# A nanobody against a bacterial C-terminal sorting domain, step by step

The target is a secretion system C-terminal sorting domain-containing protein from a candidate bacterial phylum; domains of this kind mark proteins for export. The binder is a nanobody, a single antibody domain that reaches its target mainly through three loops, CDR1 to CDR3. Residues are numbered sequentially along each chain as shown, not by an antibody scheme.

Target sequence: MPEVEQERGWDLGWLSFTNPTDGNLKVRYAYQRPTNLGIVGYDVQGRNCFSFHRRLSGQGTIGLDLTRLPEGVYLLRITEGDHQRIEKLVLLK

Starting nanobody: QVQLVESGGGLVQAGGSLRLSCAASGFISNAVDYAWYRQAPGKEREWVAAISASSGDTKYADSVKGRFTISRDNAKNTVYLQMNSLKPEDTAVYYCYVFGDDEYWGQGTQVTVSA

Predicted complex (target, then binder):
């Protein structure tokens, strides 16, 4: 059952990513309708370190190359249509 | 290194129930999410349900919402799919899936729902 406090814009889909990652971030998705996916990564100082945006439908796996980033903790803002959430990513080489 | 073993498939009448299990053998580390997929004859493999390894949050495909429940027993490294109110359209090979440092798939277990 979806969350009561924020139902607007929620897509009925599933997205996951490798965590910890070695820098080759694998993103697995399964969307039941076309979905505008955004993933924006910030370091602990709030600096934008990478951005990824793509309209997706169906299911698949996407690779994002983060190997040039330093080891550490990043915050990912994940947007799926009108819905967004924050996830912690750990990069360990 | 990681082997996923599904069990619990079989033949069942429409309206019936089955419980699938997926046990990981070997060492599982860095699991992020568990999921079930299924593939009916002549169709693409499709996602059915997912559960977060860390939070336990669950998500379901529209076609199974209210009938299927994914759950996990952390102590046993086992993921379950409780399938209720089964329909002939649920007939498929069901695959366990683990997403962690890589993608891992089970061998599949057949579920057949007769009218």
């Amino acid at each position: 059952m979806p969350e009561v406090e924020q139902e607007r814009g929620w897509d009925l889909g599933w997205l996951s990513f490798t965590n910890p990652t070695d820098g080759n971030l694998k993103v697995r998705y399964a969307y039941q309708r076309p979905t505008n996916l955004g993933i924006v990564g910030y370091d602990v100082q709030g600096r934008n370190c990478f951005s990824f945006h793509r309209r997706l439908s169906g299911q698949g796996t996407i690779g994002l190359d983060l190997t040039r980033l330093p080891e550490g903790v990043y915050l990912l803002r994940i947007t799926e249509g009108d819905h967004q959430r924050i996830e912690k990513l750990v990069l360990l080489k | 290194q990681v082997q996923l073993v599904e069990s619990g498939g079989g033949l069942v009448q429409a309206g019936g129930s089955l419980r699938l299990s997926c046990a990981a053998s070997g060492f599982i580390s860095n699991a992020v999410d568990y999921a079930w997929y299924r593939q009916a004859p002549g169709k693409e493999r499709e996602w059915v349900a997912a559960i977060s390894a860390s939070s336990g949050d669950t998500k379901y495909a529209d076609s199974v919402k209210g009938r299927f429940t994914i759950s996990r027993d952390n102590a046993k490294n086992t993921v379950y799919l409780q399938m209720n109110s089964l329909k002939p359209e649920d007939t498929a090979v069901y695959y366990c899936y683990v997403f962690g440092d890589d993608e891992y798939w089970g061998q599949g277990t057949q579920v057949t729902v007769s009218a």

The poses are modelled, and every effect on binding reported here comes from a computed interface score, not from an experiment.

In the starting model, the nanobody sits across strands and loops around the target's Trp14. From CDR1, binder Asp33 and Ala35 lie against that tryptophan, and Asn30 rests on target Pro20. Binder framework residues Tyr37 and Trp47 widen the contact towards target Arg28, Gln59 and Gln32. CDR3 covers the other side: binder Phe99 lies over target Ser16, Phe17, Thr18, Lys26 and Arg28, while binder Asp102 and Glu103 pair with the positive charges of target Lys26 and Arg28. Each step below makes one change to the current lead, the best design so far, and asks whether the result should replace it.

Step 1. The change is D33S, in CDR1. In the starting design, which is the first lead, binder Asp33 packs against target Trp14 and hydrogen-bonds to target Ser16. With serine there, computed binding goes down sharply, and the lead stays as it is. The model finds no dependable placement for the new side chain, so its contacts cannot be read. Serine is smaller and uncharged, and losing the acid is a likely part of the cost.

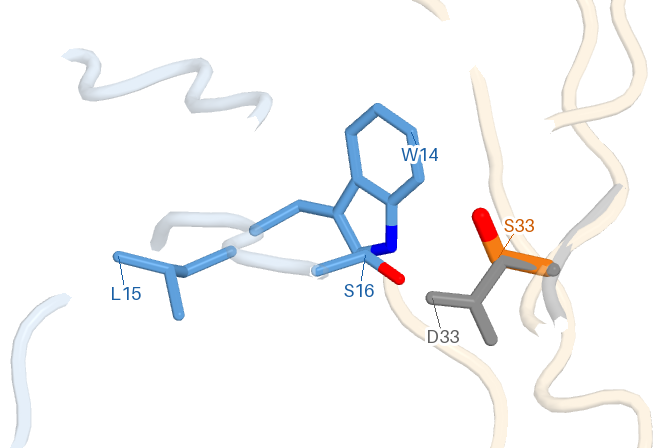
Close-up of D33S laid onto the earlier design's pose, with the old side chain in gray, the new one in orange, and target residues Trp14, Leu15 and Ser16 in blue. Each close-up shows one of several predicted models, with close polar atoms joined by dashes; the text counts only contacts that most of the models share.

Step 2. Attention moves to CDR3 with F99Y. Binder Phe99 covers target Ser16, Phe17, Thr18, Lys26 and Arg28, a broad contact for one side chain. The variant is predicted to bind much worse and is not carried forward. No reliable contacts can be listed for Tyr99. Tyrosine keeps the aromatic ring but adds a hydroxyl, so this site probably tolerates added polarity poorly.

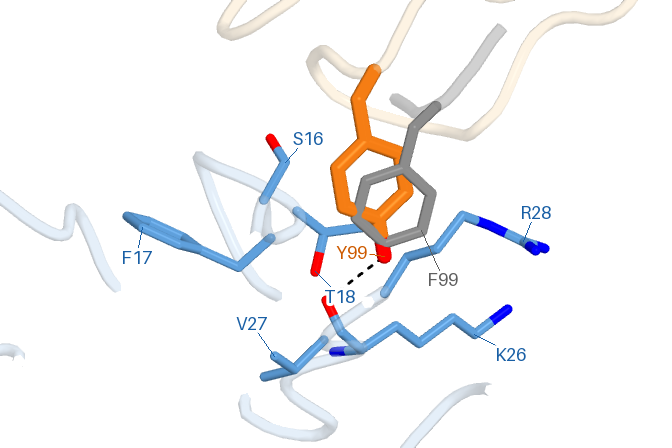
Close-up of F99Y with target residues Ser16, Phe17, Thr18, Lys26, Val27 and Arg28.

Step 3. The same position is changed again, now as F99E. The phenylalanine being replaced has the same five target neighbors, two of them positively charged, so an acid might seem a reasonable partner. The predicted effect is strongly negative, and the lead is unchanged. Glu99 has no trustworthy placement in the model. A plausible reading is that a charged chain cannot replace the greasy aromatic surface, even with target Lys26 and Arg28 nearby.

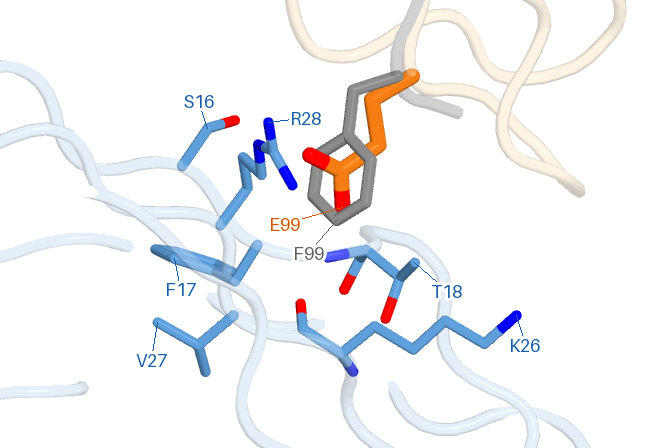
Close-up of F99E laid onto the earlier design's pose, with target residues Ser16, Phe17, Thr18, Lys26, Val27 and Arg28.

Step 4. V32I returns to CDR1. Binder Val32 sits at the edge of the interface, only loosely near target Ser16, Phe17 and Asn19. The change is expected to enhance affinity by a large margin, and the V32I design becomes the current lead. Ile32 keeps those loose contacts and adds target Thr18. Elsewhere, binder Tyr97 gains a hydrogen bond to target Arg28 and the backbone of binder Gly100 gains one to target Lys26, while the backbone of binder Arg45 loses its bond to target Gln59. Isoleucine's slightly larger nonpolar chain may fill this edge better, though such light contacts do not fully explain so large an effect.

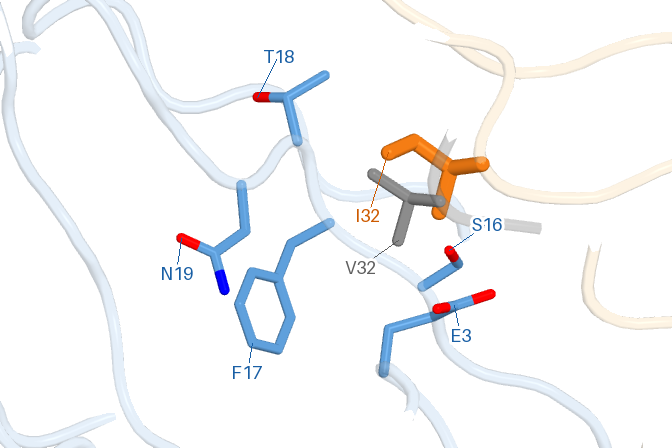
Close-up of V32I with target residues Glu3, Ser16, Phe17, Thr18 and Asn19.

Step 5. The next change is E103Y, in CDR3. In the current lead, binder Glu103 forms salt bridges with target Lys26 and Arg28, and it also hydrogen-bonds to and packs on target Thr61. Computed binding drops a long way with tyrosine, so Glu103 stays. The new side chain cannot be placed with any certainty. Tyrosine has no negative charge to offer two basic residues, which probably accounts for part of the loss.

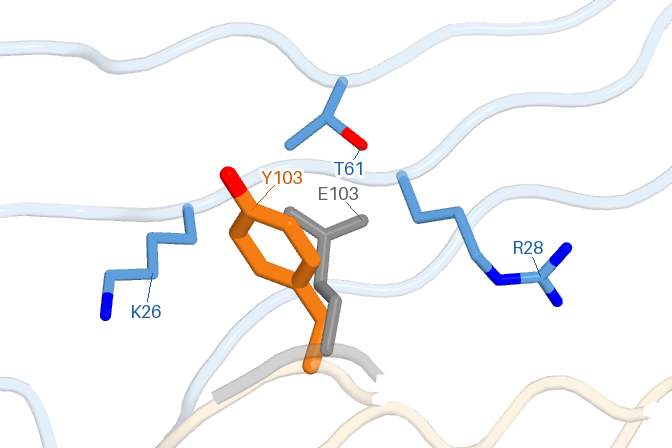
Close-up of E103Y with target residues Lys26, Arg28 and Thr61.

Step 6. D33H tests the CDR1 acid once more. In the current lead, binder Asp33 hydrogen-bonds to both target Trp14 and target Ser16 while packing on the tryptophan. Histidine is predicted to bind far worse, and the change is dropped. Its contacts remain unresolved. Histidine can hydrogen-bond and has a ring, but it lacks aspartate's negative charge, which again looks like the feature being missed.

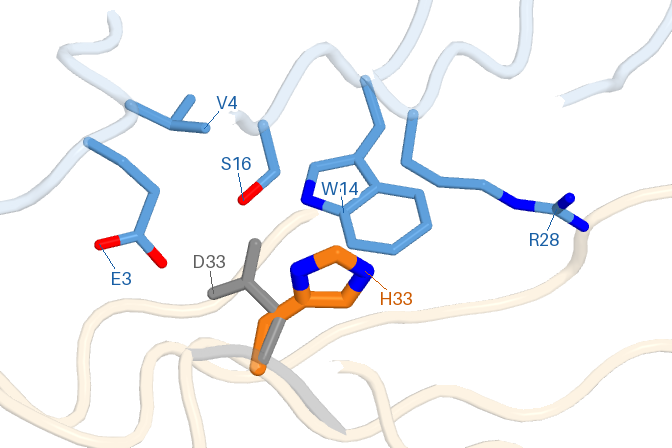
Close-up of D33H laid onto the earlier design's pose, with target residues Glu3, Val4, Trp14, Ser16 and Arg28.

Step 7. S52I is a change in CDR2. Binder Ser52 makes no lasting contact with the target in the current lead. The variant is expected to reduce affinity greatly, and serine is kept. Ile52 comes only loosely near target Ser16. Binder Ile32 now packs on target Thr18, but binder Asp33 loses its hydrogen bond to target Trp14, binder Asp62 its packing on target Gln32, and binder Phe99 its packing on target Thr18. The bulkier side chain may disturb its neighbors while earning little itself.

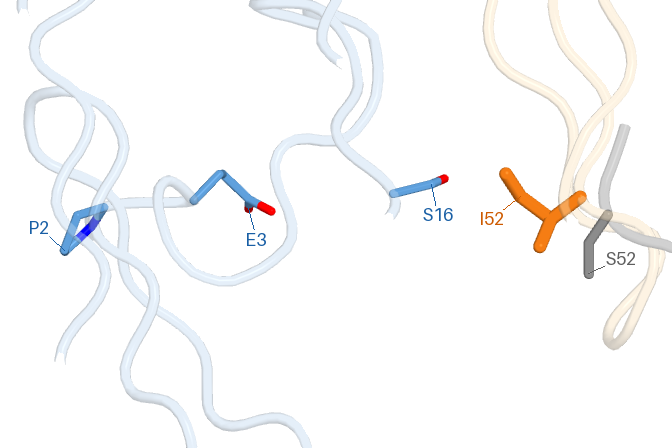
Close-up of S52I with target residues Pro2, Glu3 and Ser16.

Step 8. In CDR3, the change is Y97D. Binder Tyr97 packs on target Trp14 and Arg28 and hydrogen-bonds to the arginine. The predicted effect is negative and large, so the lead holds. Asp97 does form a salt bridge with target Arg28, and the backbone of binder Arg45 regains its bond to target Gln59. Against that, the backbone bond from binder Gly100 to target Lys26 disappears, as do binder Glu103's contacts with target Thr61. One new ion pair apparently does not repay the lost aromatic packing.

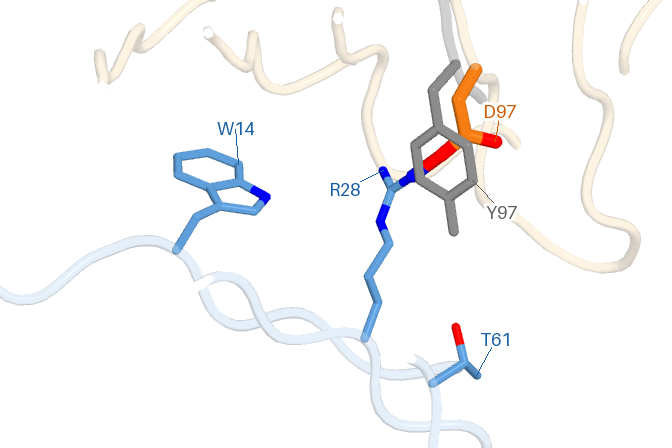
Close-up of Y97D with target residues Trp14, Arg28 and Thr61.

Step 9. D33F puts a large aromatic ring where binder Asp33 packs on target Trp14 and hydrogen-bonds to it and to target Ser16. Computed binding falls steeply, and aspartate remains. The model gives no usable position for Phe33. An aromatic neighbor for a tryptophan sounds appealing, but phenylalanine offers neither charge nor hydrogen bonds, so bulk alone is probably no substitute.

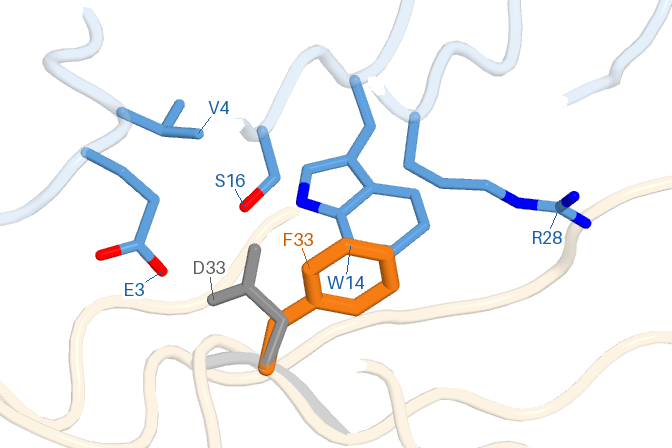
Close-up of D33F laid onto the earlier design's pose, with target residues Glu3, Val4, Trp14, Ser16 and Arg28.

Step 10. E103Q is a subtle change, because glutamine nearly matches glutamate in size and stays polar. Binder Glu103 holds its salt bridges to target Lys26 and Arg28 and its contacts with target Thr61. The variant is predicted to bind worse, and it is set aside. Gln103 is left only loosely near target Lys26. Binder Asp33 picks up a salt bridge with target Arg28 and binder Ser52 packs on target Trp14, yet the bonds from binder Tyr97 to target Arg28 and from the Gly100 backbone to target Lys26 are gone. With size nearly constant, the missing charge is the likeliest cause.

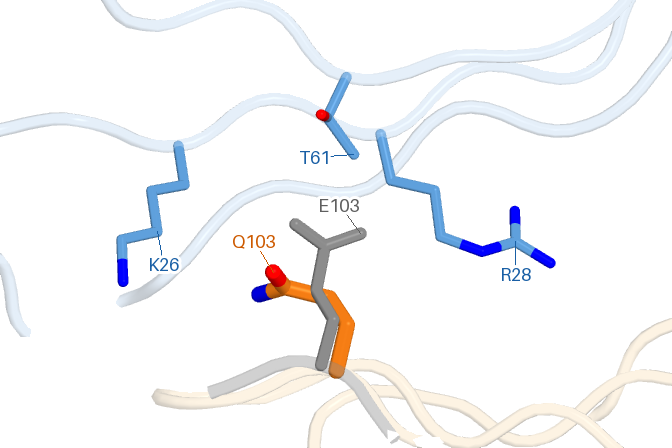
Close-up of E103Q with target residues Lys26, Arg28 and Thr61.

Step 11. E103T replaces the same glutamate, with its two salt bridges and its Thr61 contacts, by a short, neutral side chain. It is expected to reduce affinity, and the lead is retained. Thr103 keeps no lasting contact with the target, although binder Ile32 now packs on target Thr18 and binder Ser52 on target Trp14. Threonine lacks both the charge and the length of glutamate, which fits the loss.

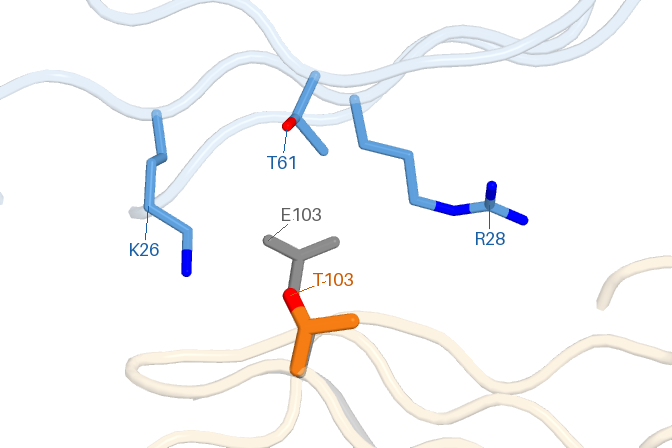
Close-up of E103T with target residues Lys26, Arg28 and Thr61.

Step 12. D33Q swaps the CDR1 acid, still bonded to target Trp14 and Ser16, for a longer, neutral amide. Predicted binding is much poorer, so Asp33 stays in place. No contacts can be assigned to Gln33 with confidence. Glutamine can still hydrogen-bond, which suggests that polarity without the negative charge is not enough here.

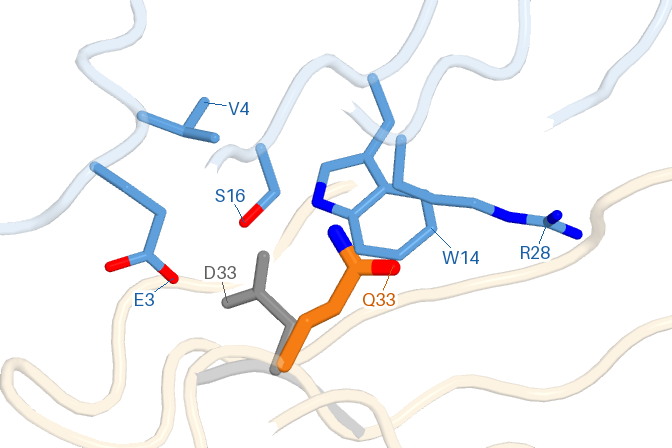
Close-up of D33Q laid onto the earlier design's pose, with target residues Glu3, Val4, Trp14, Ser16 and Arg28.

Step 13. I32F enlarges the CDR1 side chain that sits loosely near target Ser16, Phe17, Thr18 and Asn19. The predicted effect is negative, again by a wide margin, and isoleucine is kept. The whole pose shifts, leaving Phe32 near target Asn19 alone. New backbone bonds form from binder Arg45 and Trp47 to target Gln59 and from binder Tyr60 to target Gln32, but binder Asp33 loses its contacts with target Trp14. The ring is probably too bulky for this edge.

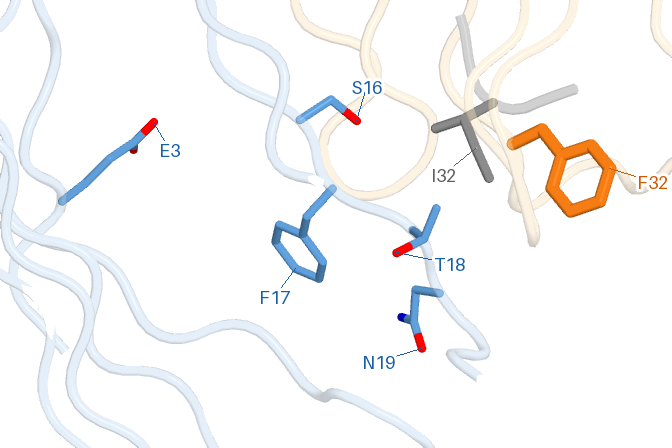
Close-up of I32F with target residues Glu3, Ser16, Phe17, Thr18 and Asn19.

Step 14. K59Y is a CDR2 change. Binder Lys59 packs on target Trp10 and Trp14. Tyrosine is predicted to bind worse, and the lead does not change. Tyr59 still packs on target Trp14 but no longer on Trp10. Lysine's long, flexible chain may simply serve both tryptophans better than a rigid ring.

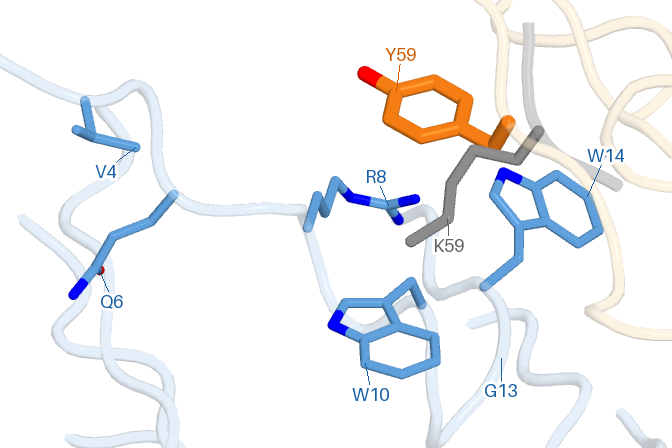
Close-up of K59Y with target residues Val4, Gln6, Arg8, Trp10, Gly13 and Trp14.

Step 15. S29K lies in CDR1, where binder Ser29 has no lasting contact with the target. Computed binding goes up, and the design with both V32I and S29K is the new current lead. Lys29 makes no lasting contact either; the one gain listed is binder Ile32 packing on target Thr18. The contacts do not explain how the lysine helps, and any indirect effect remains a guess.

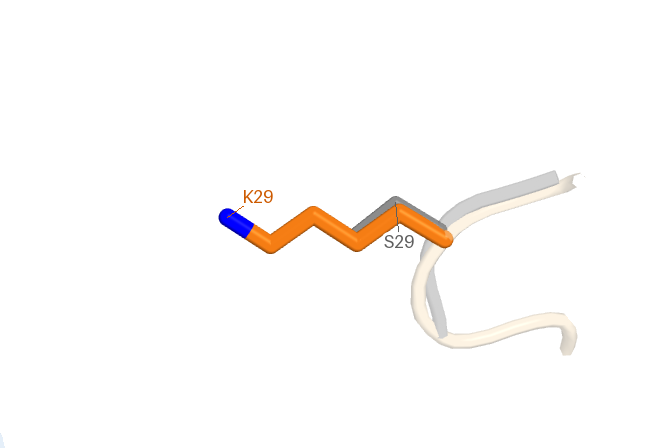
Close-up of S29K, where no target residue is close enough to be drawn.

Step 16. D57W brings a large aromatic into CDR2, where binder Asp57 is only loosely near target Trp14. The variant is expected to bind less well, and it is not adopted. Trp57 does pack on target Trp14. In exchange, binder Asp33 loses its hydrogen bond to that tryptophan, binder Lys59 loses one to the backbone of target Gly13, and binder Phe99 no longer packs on target Thr18. The bulky newcomer probably upsets contacts that matter more.

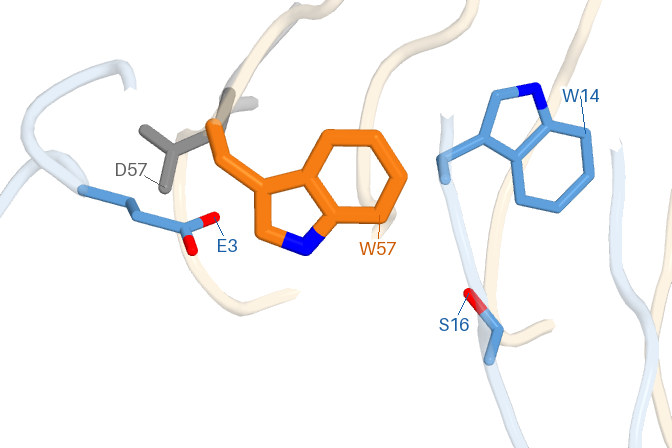
Close-up of D57W with target residues Glu3, Trp14 and Ser16.

The best design overall is therefore the starting nanobody with V32I and S29K, predicted to bind far better than the start.

Final nanobody: QVQLVESGGGLVQAGGSLRLSCAASGFIKNAIDYAWYRQAPGKEREWVAAISASSGDTKYADSVKGRFTISRDNAKNTVYLQMNSLKPEDTAVYYCYVFGDDEYWGQGTQVTVSA

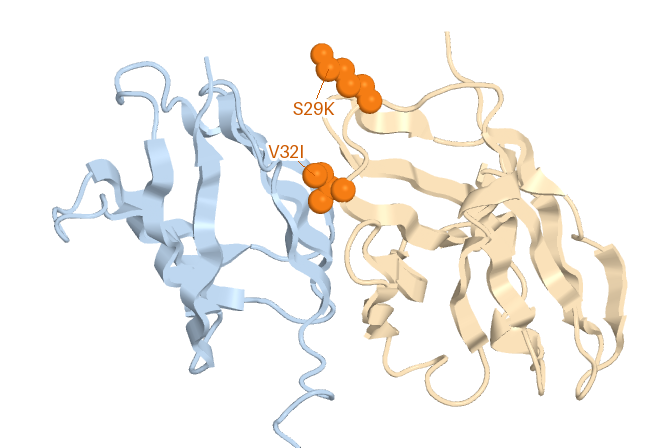
The whole final complex, with the target in pale blue, the binder in pale orange, and the changed side chains Ile32 and Lys29 as orange spheres.

What does this target want from a binder? Around its Trp14 and Ser16, the predictions favor a compact acid at binder position 33: serine, histidine, phenylalanine and glutamine all score far worse. Over the patch from target Ser16 to Arg28, they favor phenylalanine at position 99, without an added hydroxyl or a charge. Facing target Lys26 and Arg28, they favor glutamate at 103, since even the closely matched glutamine loses ground. At 97, tyrosine is preferred to aspartate, despite the salt bridge aspartate makes.

At the edge near target Thr18, position 32 favors a mid-sized nonpolar chain: isoleucine beats valine, while phenylalanine is too much. Lysine suits 59 better than tyrosine, and lysine at 29 helps for reasons the contacts leave open. In CDR2, the predictions advise against bulky isoleucine at 52 or tryptophan at 57. The wider lesson is to judge a new contact by what its neighbors lose. Binder Tyr37 and Trp47 also contribute broad contacts, but no change tests them, so their preferences stay unknown.